Scientist: The target is the RNase III domain of Bacillus cereus ribonuclease 3: FKVFQEKIGITFTDEKLLIQAFTHSSYVNEHRKKPHEDNERLEFLGDAVLELTVSQYLFQKYPTMSEGELTKLRAAIVCEPSLVRFANELSFGSLVLLGKGEEMTGGRERPALLADVFEAFIGALYLDQG

The starting minibinder is: SRLARKGRALRVAHARRERAARRGEHVSPLTYAADFMIAIAIDMYLRMAEEAPGELTADDYEALEIFAEVEEEDRERARRQ

Structure prediction before any mutation:
Amino acid sequence: FKVFQEKIGITFTDEKLLIQAFTHSSYVNEHRKKPHEDNERLEFLGDAVLELTVSQYLFQKYPTMSEGELTKLRAAIVCEPSLVRFANELSFGSLVLLGKGEEMTGGRERPALLADVFEAFIGALYLDQG
Amino acid sequence: SRLARKGRALRVAHARRERAARRGEHVSPLTYAADFMIAIAIDMYLRMAEEAPGELTADDYEALEIFAEVEEEDRERARRQ
């Protein structure tokens, strides 16, 4: 995770939050003797944070853009295909902690899983630095 | 060129963060992430238009027009720097 943080230019104060964002529930289910938290609650938070953060950024940067244009642009940025591309650009699949069953079924490359991990990452970033 | 395209959005976001830092401006990590996400979304839509134009909806073409305005505004601001 240290190399990843250097790549994106963001350093987490609490690296446990970063690790949690990449911990899929399948990993926790197969490693129950260690108290690992999965990323599902971070994903829940990250969904709201992503919407707010992108909305605020577009509002501030493009003050002449209409509400309708801002809404369409935000939808294009935060849709599942875009989230998957963000995750792939940052090589998130290589960082995800998966159970062996999920790994063997191709979970590391699954679009829905990668989009969820991205939202969880945004949630973790918000808690750590927001 | 596929590899070059993969890294371009991240390099653009890094460059913008570095320029703001040189001016003594603080850029929150969330603002930096939003800048990165916009750069990737632009690249994604341009690539879809180039490689799979039949898969784009009317809403996708509208998003491309808005992205073009965003990109032009960014260039104008950079020229003033």
């Amino acid at each position: 995770f240290k190399v990843f943080q250097e790549k994106i230019g963001i350093t987490f104060t609490d690296e446990k939050l970063l690790i949690q964002a990449f911990t899929h529930s399948s990993y926790v289910n197969e490693h129950r003797k260690k108290p690992h938290e999965d990323n599902e609650r971070l994903e829940f938070l990250g969904d709201a944070v992503l919407e707010l953060t992108v909305s605020q950024y577009l509002f501030q940067k493009y003050p002449t853009m209409s509400e309708g244009e801002l809404t369409k642009l935000r939808a294009a940025i935060v849709c599942e295909p875009s989230l998957v591309r963000f995750a792939n650009e940052l090589s998130f699949g290589s960082l995800v902690l998966l159970g062996k069953g999920e790994e063997m079924t191709g979970g590391r490359e699954r679009p829905a899983l990668l989009a969820d991990v991205f939202e969880a990452f945004i949630g973790a970033l918000y808690l750590d630095q927001g | 060129s596929r590899l070059a395209r993969k890294g371009r959005a991240l390099r653009v976001a890094h460059a913008r963060r570095e320029r703001a830092a040189r001016r003594g401006e603080h850029v929150s990590p969330l603002t930096y992430a939003a800048d990165f996400m916009i750069a990737i979304a632009i690249d994604m839509y341009l690539r879809m238009a180039e490689e799979a134009p039949g898969e784009l909806t009317a809403d996708d073409y509208e998003a491309l027009e808005i992205f073009a305005e965003v990109e032009e505004e960014d260039r104008e601001r950079a020229r003033r720097q």

Colleague: All structures and binding effects here are computed predictions, not experimental measurements.

Scientist: Can Arg16 to Lys in the binder's first helix, with Ile40 to Ala in its second, be regarded as beneficial?

Colleague: No, the pair is predicted to be inconsequential, ranking as poorly as the start. Lysine keeps the positive charge and alanine trims a hydrophobic side chain, but neither design can be placed reliably on the target. The start remains the working design.

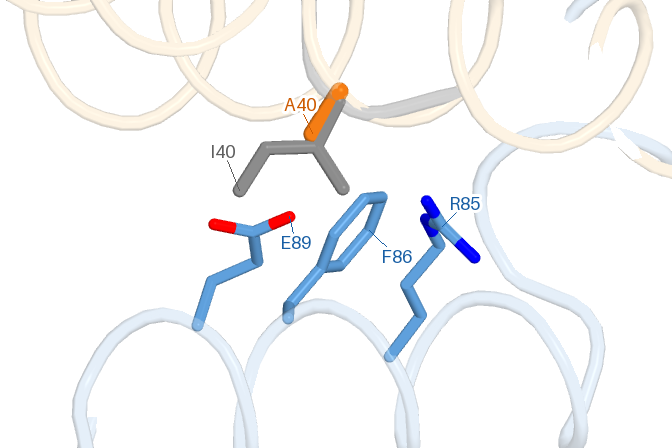
Binder Ile40 to Ala near target Arg85, Phe86 and Glu89, with the old side chain gray, the new one orange and target residues blue. These views use one predicted model apiece and draw its polar contacts as dashes; the text follows the consensus of the predictions, so the two can differ.

Scientist: Assume Ile38 to Met and Tyr45 to Phe are introduced in the second helix. Is binding predicted to drop?

Colleague: No, it's predicted to stay equally poor, so neither is kept. Methionine is more flexible than isoleucine, and phenylalanine lacks tyrosine's hydroxyl, but there is still no dependable binding arrangement to interpret.

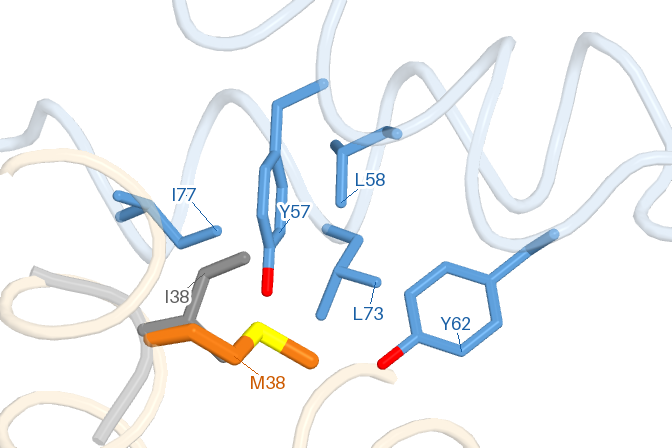
Binder Ile38 to Met, with target Tyr57, Leu58, Tyr62, Leu73 and Ile77.

Scientist: What is the net effect of Pro29 to Leu and Met37 to Ile, in the same helix?

Colleague: No net effect is predicted. One edit frees the backbone from proline's ring and the other adds branching, yet the binder's placement stays uncertain. Both are set aside.

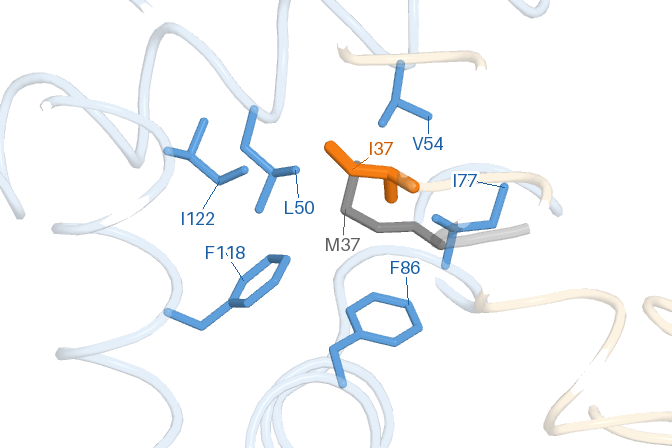
Binder Met37 to Ile, with target residues including Leu50, Phe86 and Phe118.

Scientist: Tell me whether Arg16 to Met alone gains or loses affinity.

Colleague: Neither; predicted affinity is as poor as before. Removing this positive charge from the first helix does not settle the binder on the target, so the start stands.

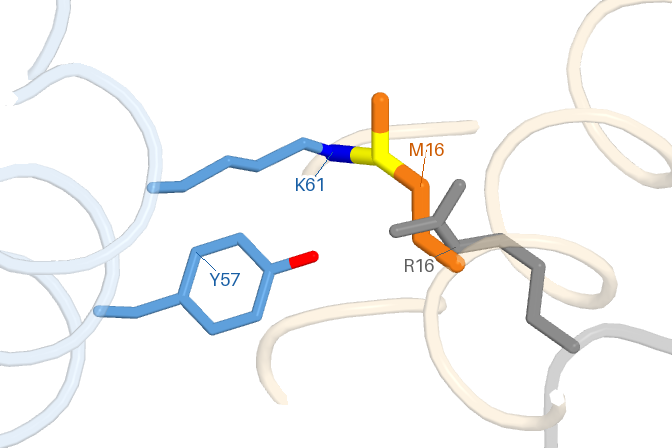
Binder Arg16 to Met near target Tyr57 and Lys61, with the old binder overlaid on the new pose.

Scientist: Say whether Tyr32 to Phe with Ala33 to Met, in the second helix, hurts or helps.

Colleague: It helps predicted binding, and both edits enter the working design. The binder now has a credible placement, with its Phe32 against target Ile8 and its Met33 among target Phe118, Phe121 and Ile122. Methionine plausibly fills hydrophobic space that alanine cannot reach, while losing the hydroxyl may suit a nonpolar neighbor. This step does not separate their contributions.

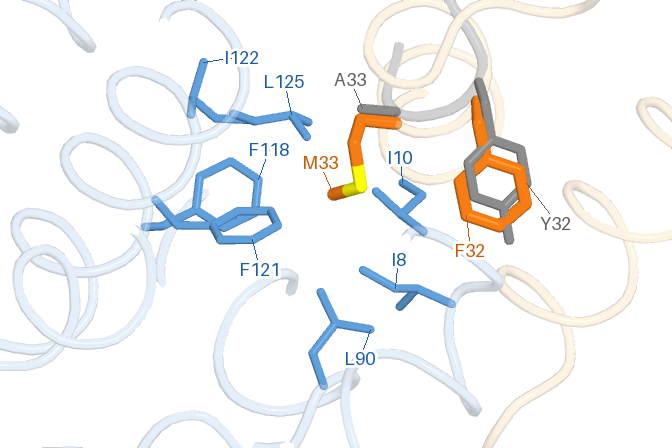
Binder Ala33 to Met and Tyr32 to Phe, with target residues including Ile8, Phe118, Phe121 and Ile122.

Scientist: Is Ile66 to Leu, in the third helix, beneficial for engaging the target?

Colleague: Yes, slightly, in the prediction, and it is carried forward. Isoleucine touches target Met65, Glu69 and Leu73; leucine trades Met65 for Lys72. Elsewhere, binder Asp35 gains a salt bridge to target Lys61, and binder Met37 reaches target Ile77. Leucine branches farther from the backbone and generally suits helices better, which may improve the fit a little.

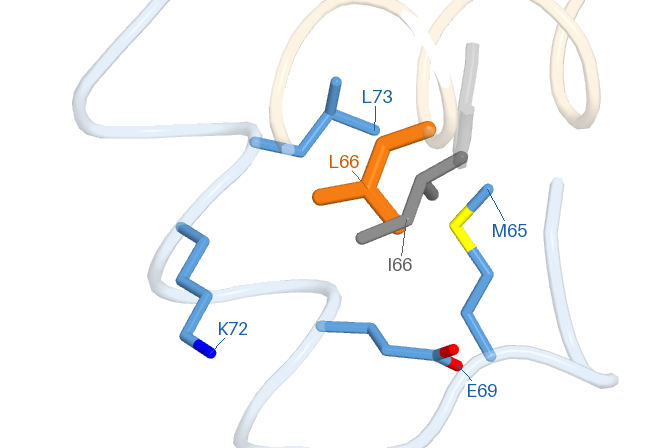
Binder Ile66 to Leu, with target Met65, Glu69, Lys72 and Leu73.

Scientist: Suppose the first helix takes Leu10 to Asp and Arg17 to Lys. Does binding drop?

Colleague: Yes, it's predicted to drop, so the working design stays. Binder Leu10 rests against target Lys7, while binder Arg17 hydrogen-bonds to the backbone of target Ile8 and touches Gly9. Neither replacement holds a lasting contact. Binder His14 also loses its hold there, although binder Arg16 takes up a bond to target Ile8. Aspartate's smaller nonpolar surface and lysine's more limited hydrogen bonding could both contribute.

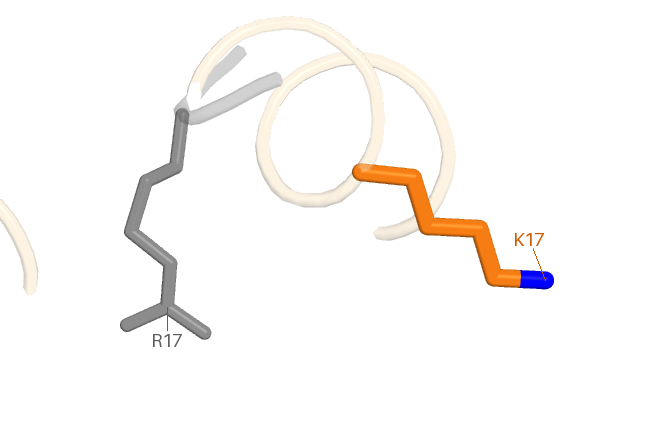
Binder Arg17 to Lys, with the old binder overlaid on the new pose and no target residue near enough to draw.

Scientist: What is the net effect of Asp35 to Val and Phe36 to His in the second helix, plus Glu69 to Leu in the third?

Colleague: A net loss in predicted binding, and none is kept. Binder Val35 still touches target Tyr57, but lacks aspartate's hydrogen bond to it and the salt bridge to target Lys61. Binder Phe36 spans target Phe86, Glu89 and Leu90, whereas the smaller, more polar histidine keeps only Phe86. Binder Leu69 removes a negative charge near the target's own Glu69 but only grazes the surface, apparently too little compensation.

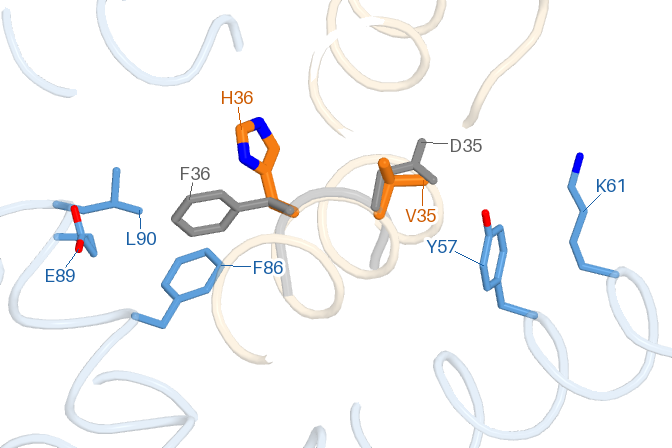
Binder Phe36 to His and Asp35 to Val, with target Tyr57, Lys61, Phe86, Glu89 and Leu90.

Scientist: Does the binder gain or lose affinity with Leu10 to Glu and Met37 to Val?

Colleague: It loses predicted affinity, so both are dropped. Binder Glu10 gives up leucine's contact with target Lys7 and brings a negative charge near target Glu89. Binder Met37 reaches target Leu50, Val54, Ile77, Phe86 and Phe118, but the shorter valine reaches only the phenylalanines. Repulsion, an underfilled pocket or both may be responsible.

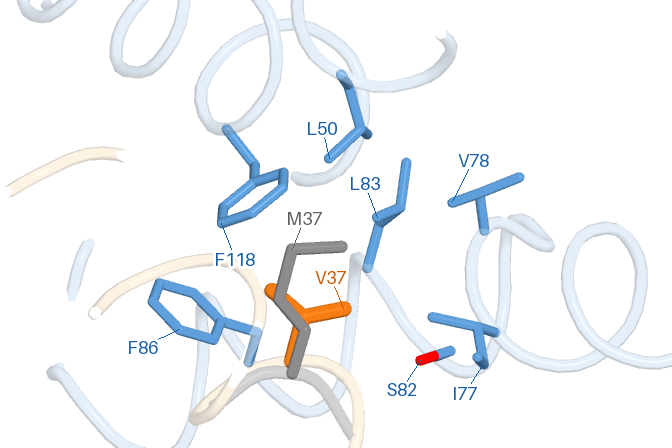
Binder Met37 to Val, with target residues including Leu50, Ile77, Phe86 and Phe118.

Scientist: Do Ile40 to Tyr and Met44 to Pro, in the second helix, hurt or help?

Colleague: They hurt modelled binding and are left out. Binder Tyr40 lies against target Arg85, Phe86 and Glu89, as isoleucine does. Binder Pro44 loses methionine's packing against target Pro81, Ser82 and Arg85, and merely brushes Leu73. Proline can distort a helix and tyrosine adds bulk, so either might shift the interface. Binder Tyr45 gains hydrogen bonds to target Lys61 and Tyr62, but binder Asp35 loses its salt bridge.

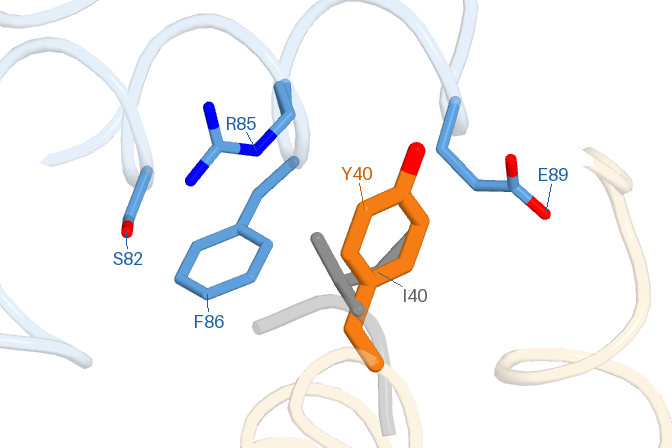
Binder Ile40 to Tyr, with target Ser82, Arg85, Phe86 and Glu89.

Scientist: Can the binder edits Arg17 to Ser and Glu69 to Tyr be considered beneficial?

Colleague: No, they are predicted to be detrimental, and neither is adopted. Binder Tyr69 replaces an unfavorable charge pairing with a hydrogen bond to target Thr64 and packing against Met65. However, binder Ser17 seems too short to keep arginine's contacts with target Ile8 and Gly9, and binder Arg16 loses its bond to target Tyr57. The losses may outweigh the gains.

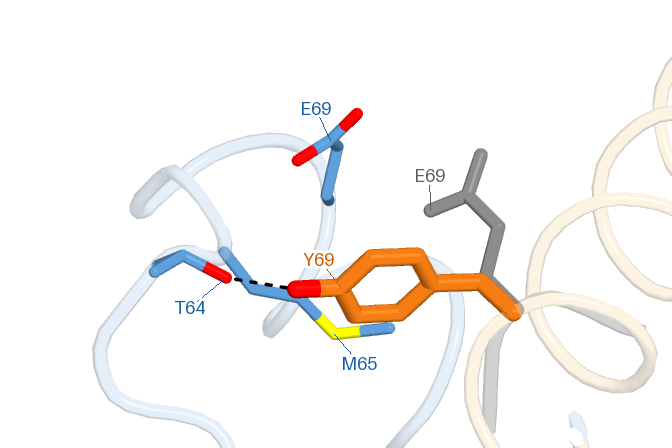
Binder Glu69 to Tyr, with target Thr64, Met65 and Glu69.

Scientist: Assume the binder takes Leu10 to Ser, Pro29 to Ser and Met37 to Phe. Is binding expected to fall?

Colleague: Yes, it's expected to fall, leaving the working design unchanged. Beforehand, binder Leu10 touches target Lys7, binder Pro29 meets target Ile10, Leu125 and Gln129, and binder Met37 occupies its hydrophobic pocket. The variant has no trustworthy placement, so contacts cannot explain the result. The serines offer less nonpolar surface, and a rigid ring might fit the pocket poorly.

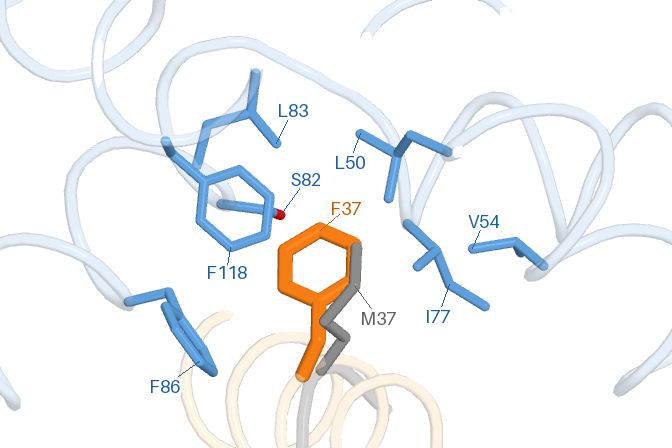
Binder Met37 to Phe, with target residues including Leu50, Val54, Phe86 and Phe118.

Scientist: What is the net effect of Ile40 to Ser, together with Ala63 to Ile and Arg77 to Glu in the third helix?

Colleague: A large net gain in predicted binding, and this becomes the working design. Where isoleucine only packs, binder Ser40 hydrogen-bonds to target Arg85 and Glu89 while still touching Phe86. Binder Ile63 sits against target Ala76, which alanine scarcely reaches. Binder Glu77 forms a salt bridge with target Lys61, replacing arginine's packing and backbone hydrogen bond there. Each looks like a better match, though none can be credited alone. The gain comes despite binder Asp43 losing its salt bridge to target Arg85.

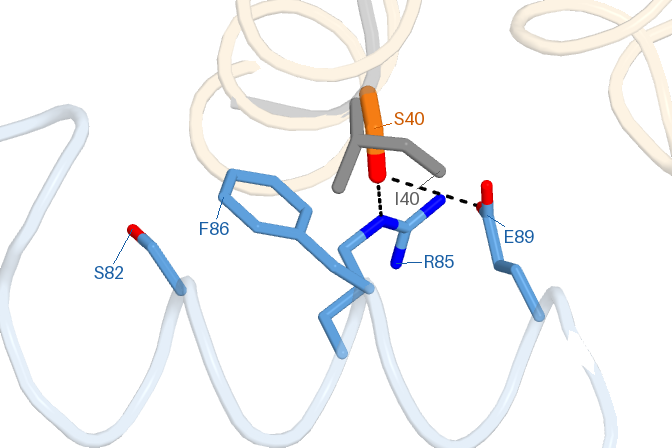
Binder Ile40 to Ser, with target Ser82, Arg85, Phe86 and Glu89.

Scientist: Tell me whether affinity is gained or lost with Leu30 to Met in the second helix and Phe67 to Tyr in the third.

Colleague: Predicted affinity falls sharply, and both are discarded. Binder Met30 keeps leucine's contact with target Leu125 but exchanges Val49 for Thr53. Binder Phe67 touches target Leu73 and Ile77, whereas tyrosine keeps only Leu73; binder Ala41 also loses target Ile77. A hydroxyl may be costly on this nonpolar patch, though the step does not isolate it.

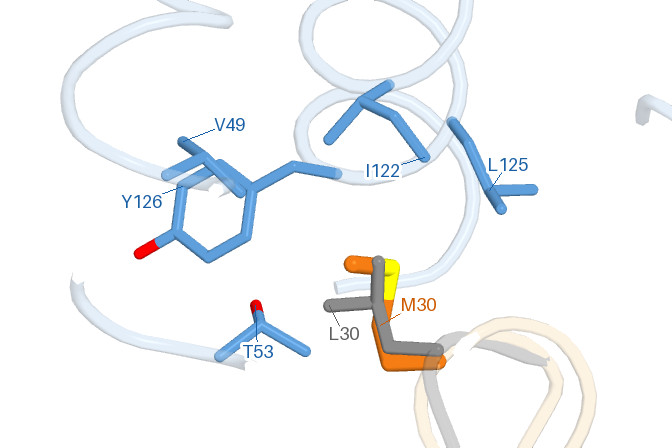
Binder Leu30 to Met, with target Val49, Thr53, Ile122, Leu125 and Tyr126.

Scientist: Say whether Pro29 to Ser with Glu69 to Ile hurts or helps the binder.

Colleague: Neither; computed binding is about the same, so they are not carried forward. Binder Ser29 retains proline's contacts with target Ile10 and Leu125, and hydrogen-bonds to Gln129. Binder Ile69 removes the charge near target Glu69 and touches Met65. Binder Met44 loses target Pro81, but the contacts don't clearly explain the lack of benefit.

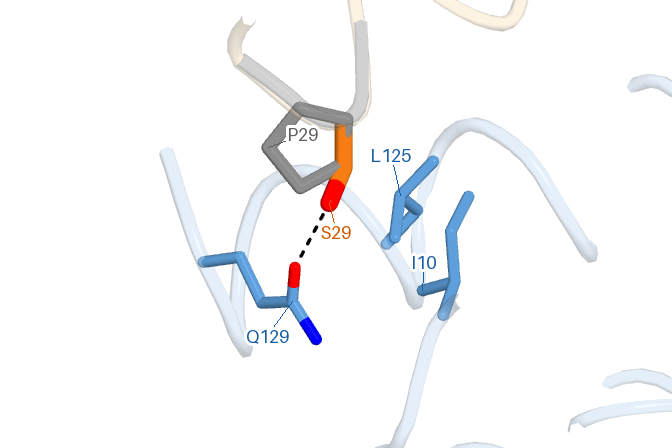
Binder Pro29 to Ser, with target Ile10, Leu125 and Gln129.

Scientist: Is Leu30 to Met beneficial when paired with Met44 to Leu?

Colleague: No, the pair makes little predicted difference, and the working design holds. Binder Met30 again trades target Val49 for Thr53, while binder Leu44, similarly hydrophobic to methionine, preserves contact with target Pro81, Ser82 and Arg85. Tolerance of Met30 here casts suspicion on binder Tyr67 in the earlier pairing, without proving it responsible.

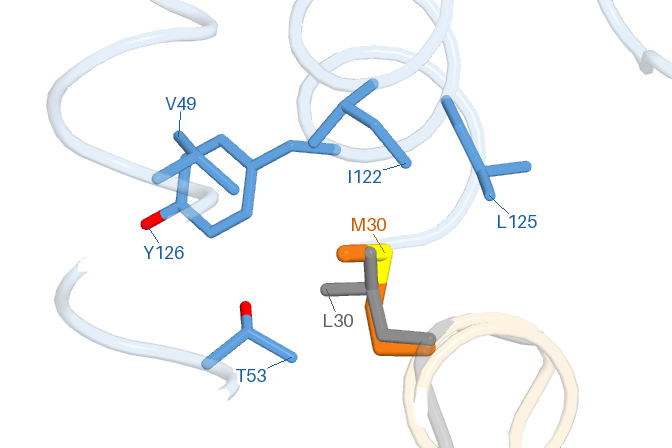
Binder Leu30 to Met, near target residues including Val49, Thr53 and Leu125.

Scientist: Suppose Arg47 to Asp enters the second helix and Glu65 to Arg the third. Is binding predicted to drop?

Colleague: No, it's predicted to rise, and both are kept. Binder Arg47 puts a positive charge beside target Arg85, and aspartate turns that likely repulsion into a salt bridge. Binder position 65 has no persistent target contact either way, while binder Glu62 loses its salt bridge to target Lys72. The new bridge is a plausible explanation, but an indirect effect of binder Arg65 cannot be excluded.

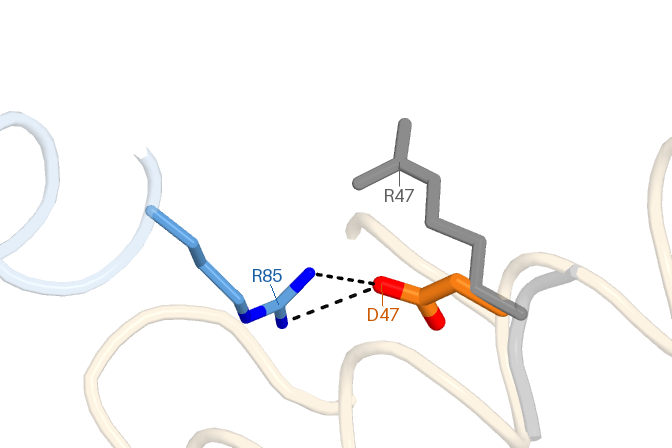
Binder Arg47 to Asp, with target Arg85.

Scientist: Which design ranks best overall?

Colleague: The current working design, with far better predicted binding than the start. It carries Phe32, Met33, Ser40, Asp47, Ile63, Arg65, Leu66 and Glu77, and its sequence is: SRLARKGRALRVAHARRERAARRGEHVSPLTFMADFMIASAIDMYLDMAEEAPGELTADDYEILRLFAEVEEEDREEARRQ

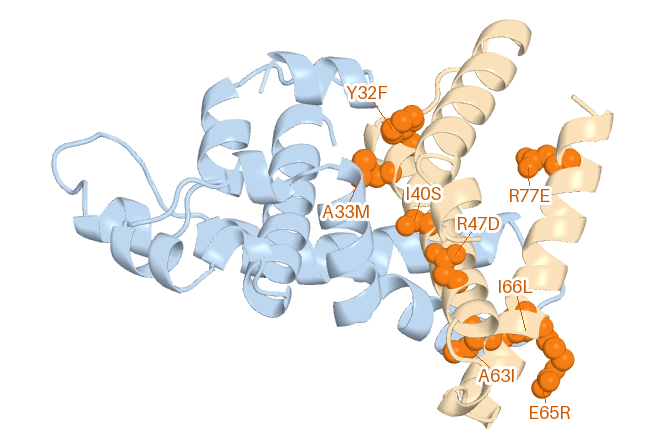
The whole final complex, with the target pale blue, the binder pale orange and side chains that differ from the start as orange spheres.

Scientist: What does this target want from a binder?

Colleague: The predictions favor a hydrophobic face on the second helix: binder Phe32 against target Ile8, long flexible side chains at binder positions 33 and 37 around target Phe118, and binder Phe36 against target Phe86 and Leu90. On the third helix, nonpolar Ile63, Leu66 and Phe67 cover target Leu73, Ala76 and Ile77.

Around that core, they favor polar partners: binder Arg17 for the backbone of target Ile8, binder Asp35 for target Tyr57, and binder Ser40 for target Arg85 and Glu89. Acids at binder positions 47 and 77 face target Arg85 and Lys61, respectively.

Some substitutions appear tolerated at binder positions 29, 30, 44 and 69. The disfavored combinations include polar residues at binder position 10, shorter ones at 17, Val35 with His36, valine or phenylalanine at 37, Tyr40 with Pro44, and Tyr67. All of these come with other edits, so the predictions speak more firmly against the combinations than against any one residue.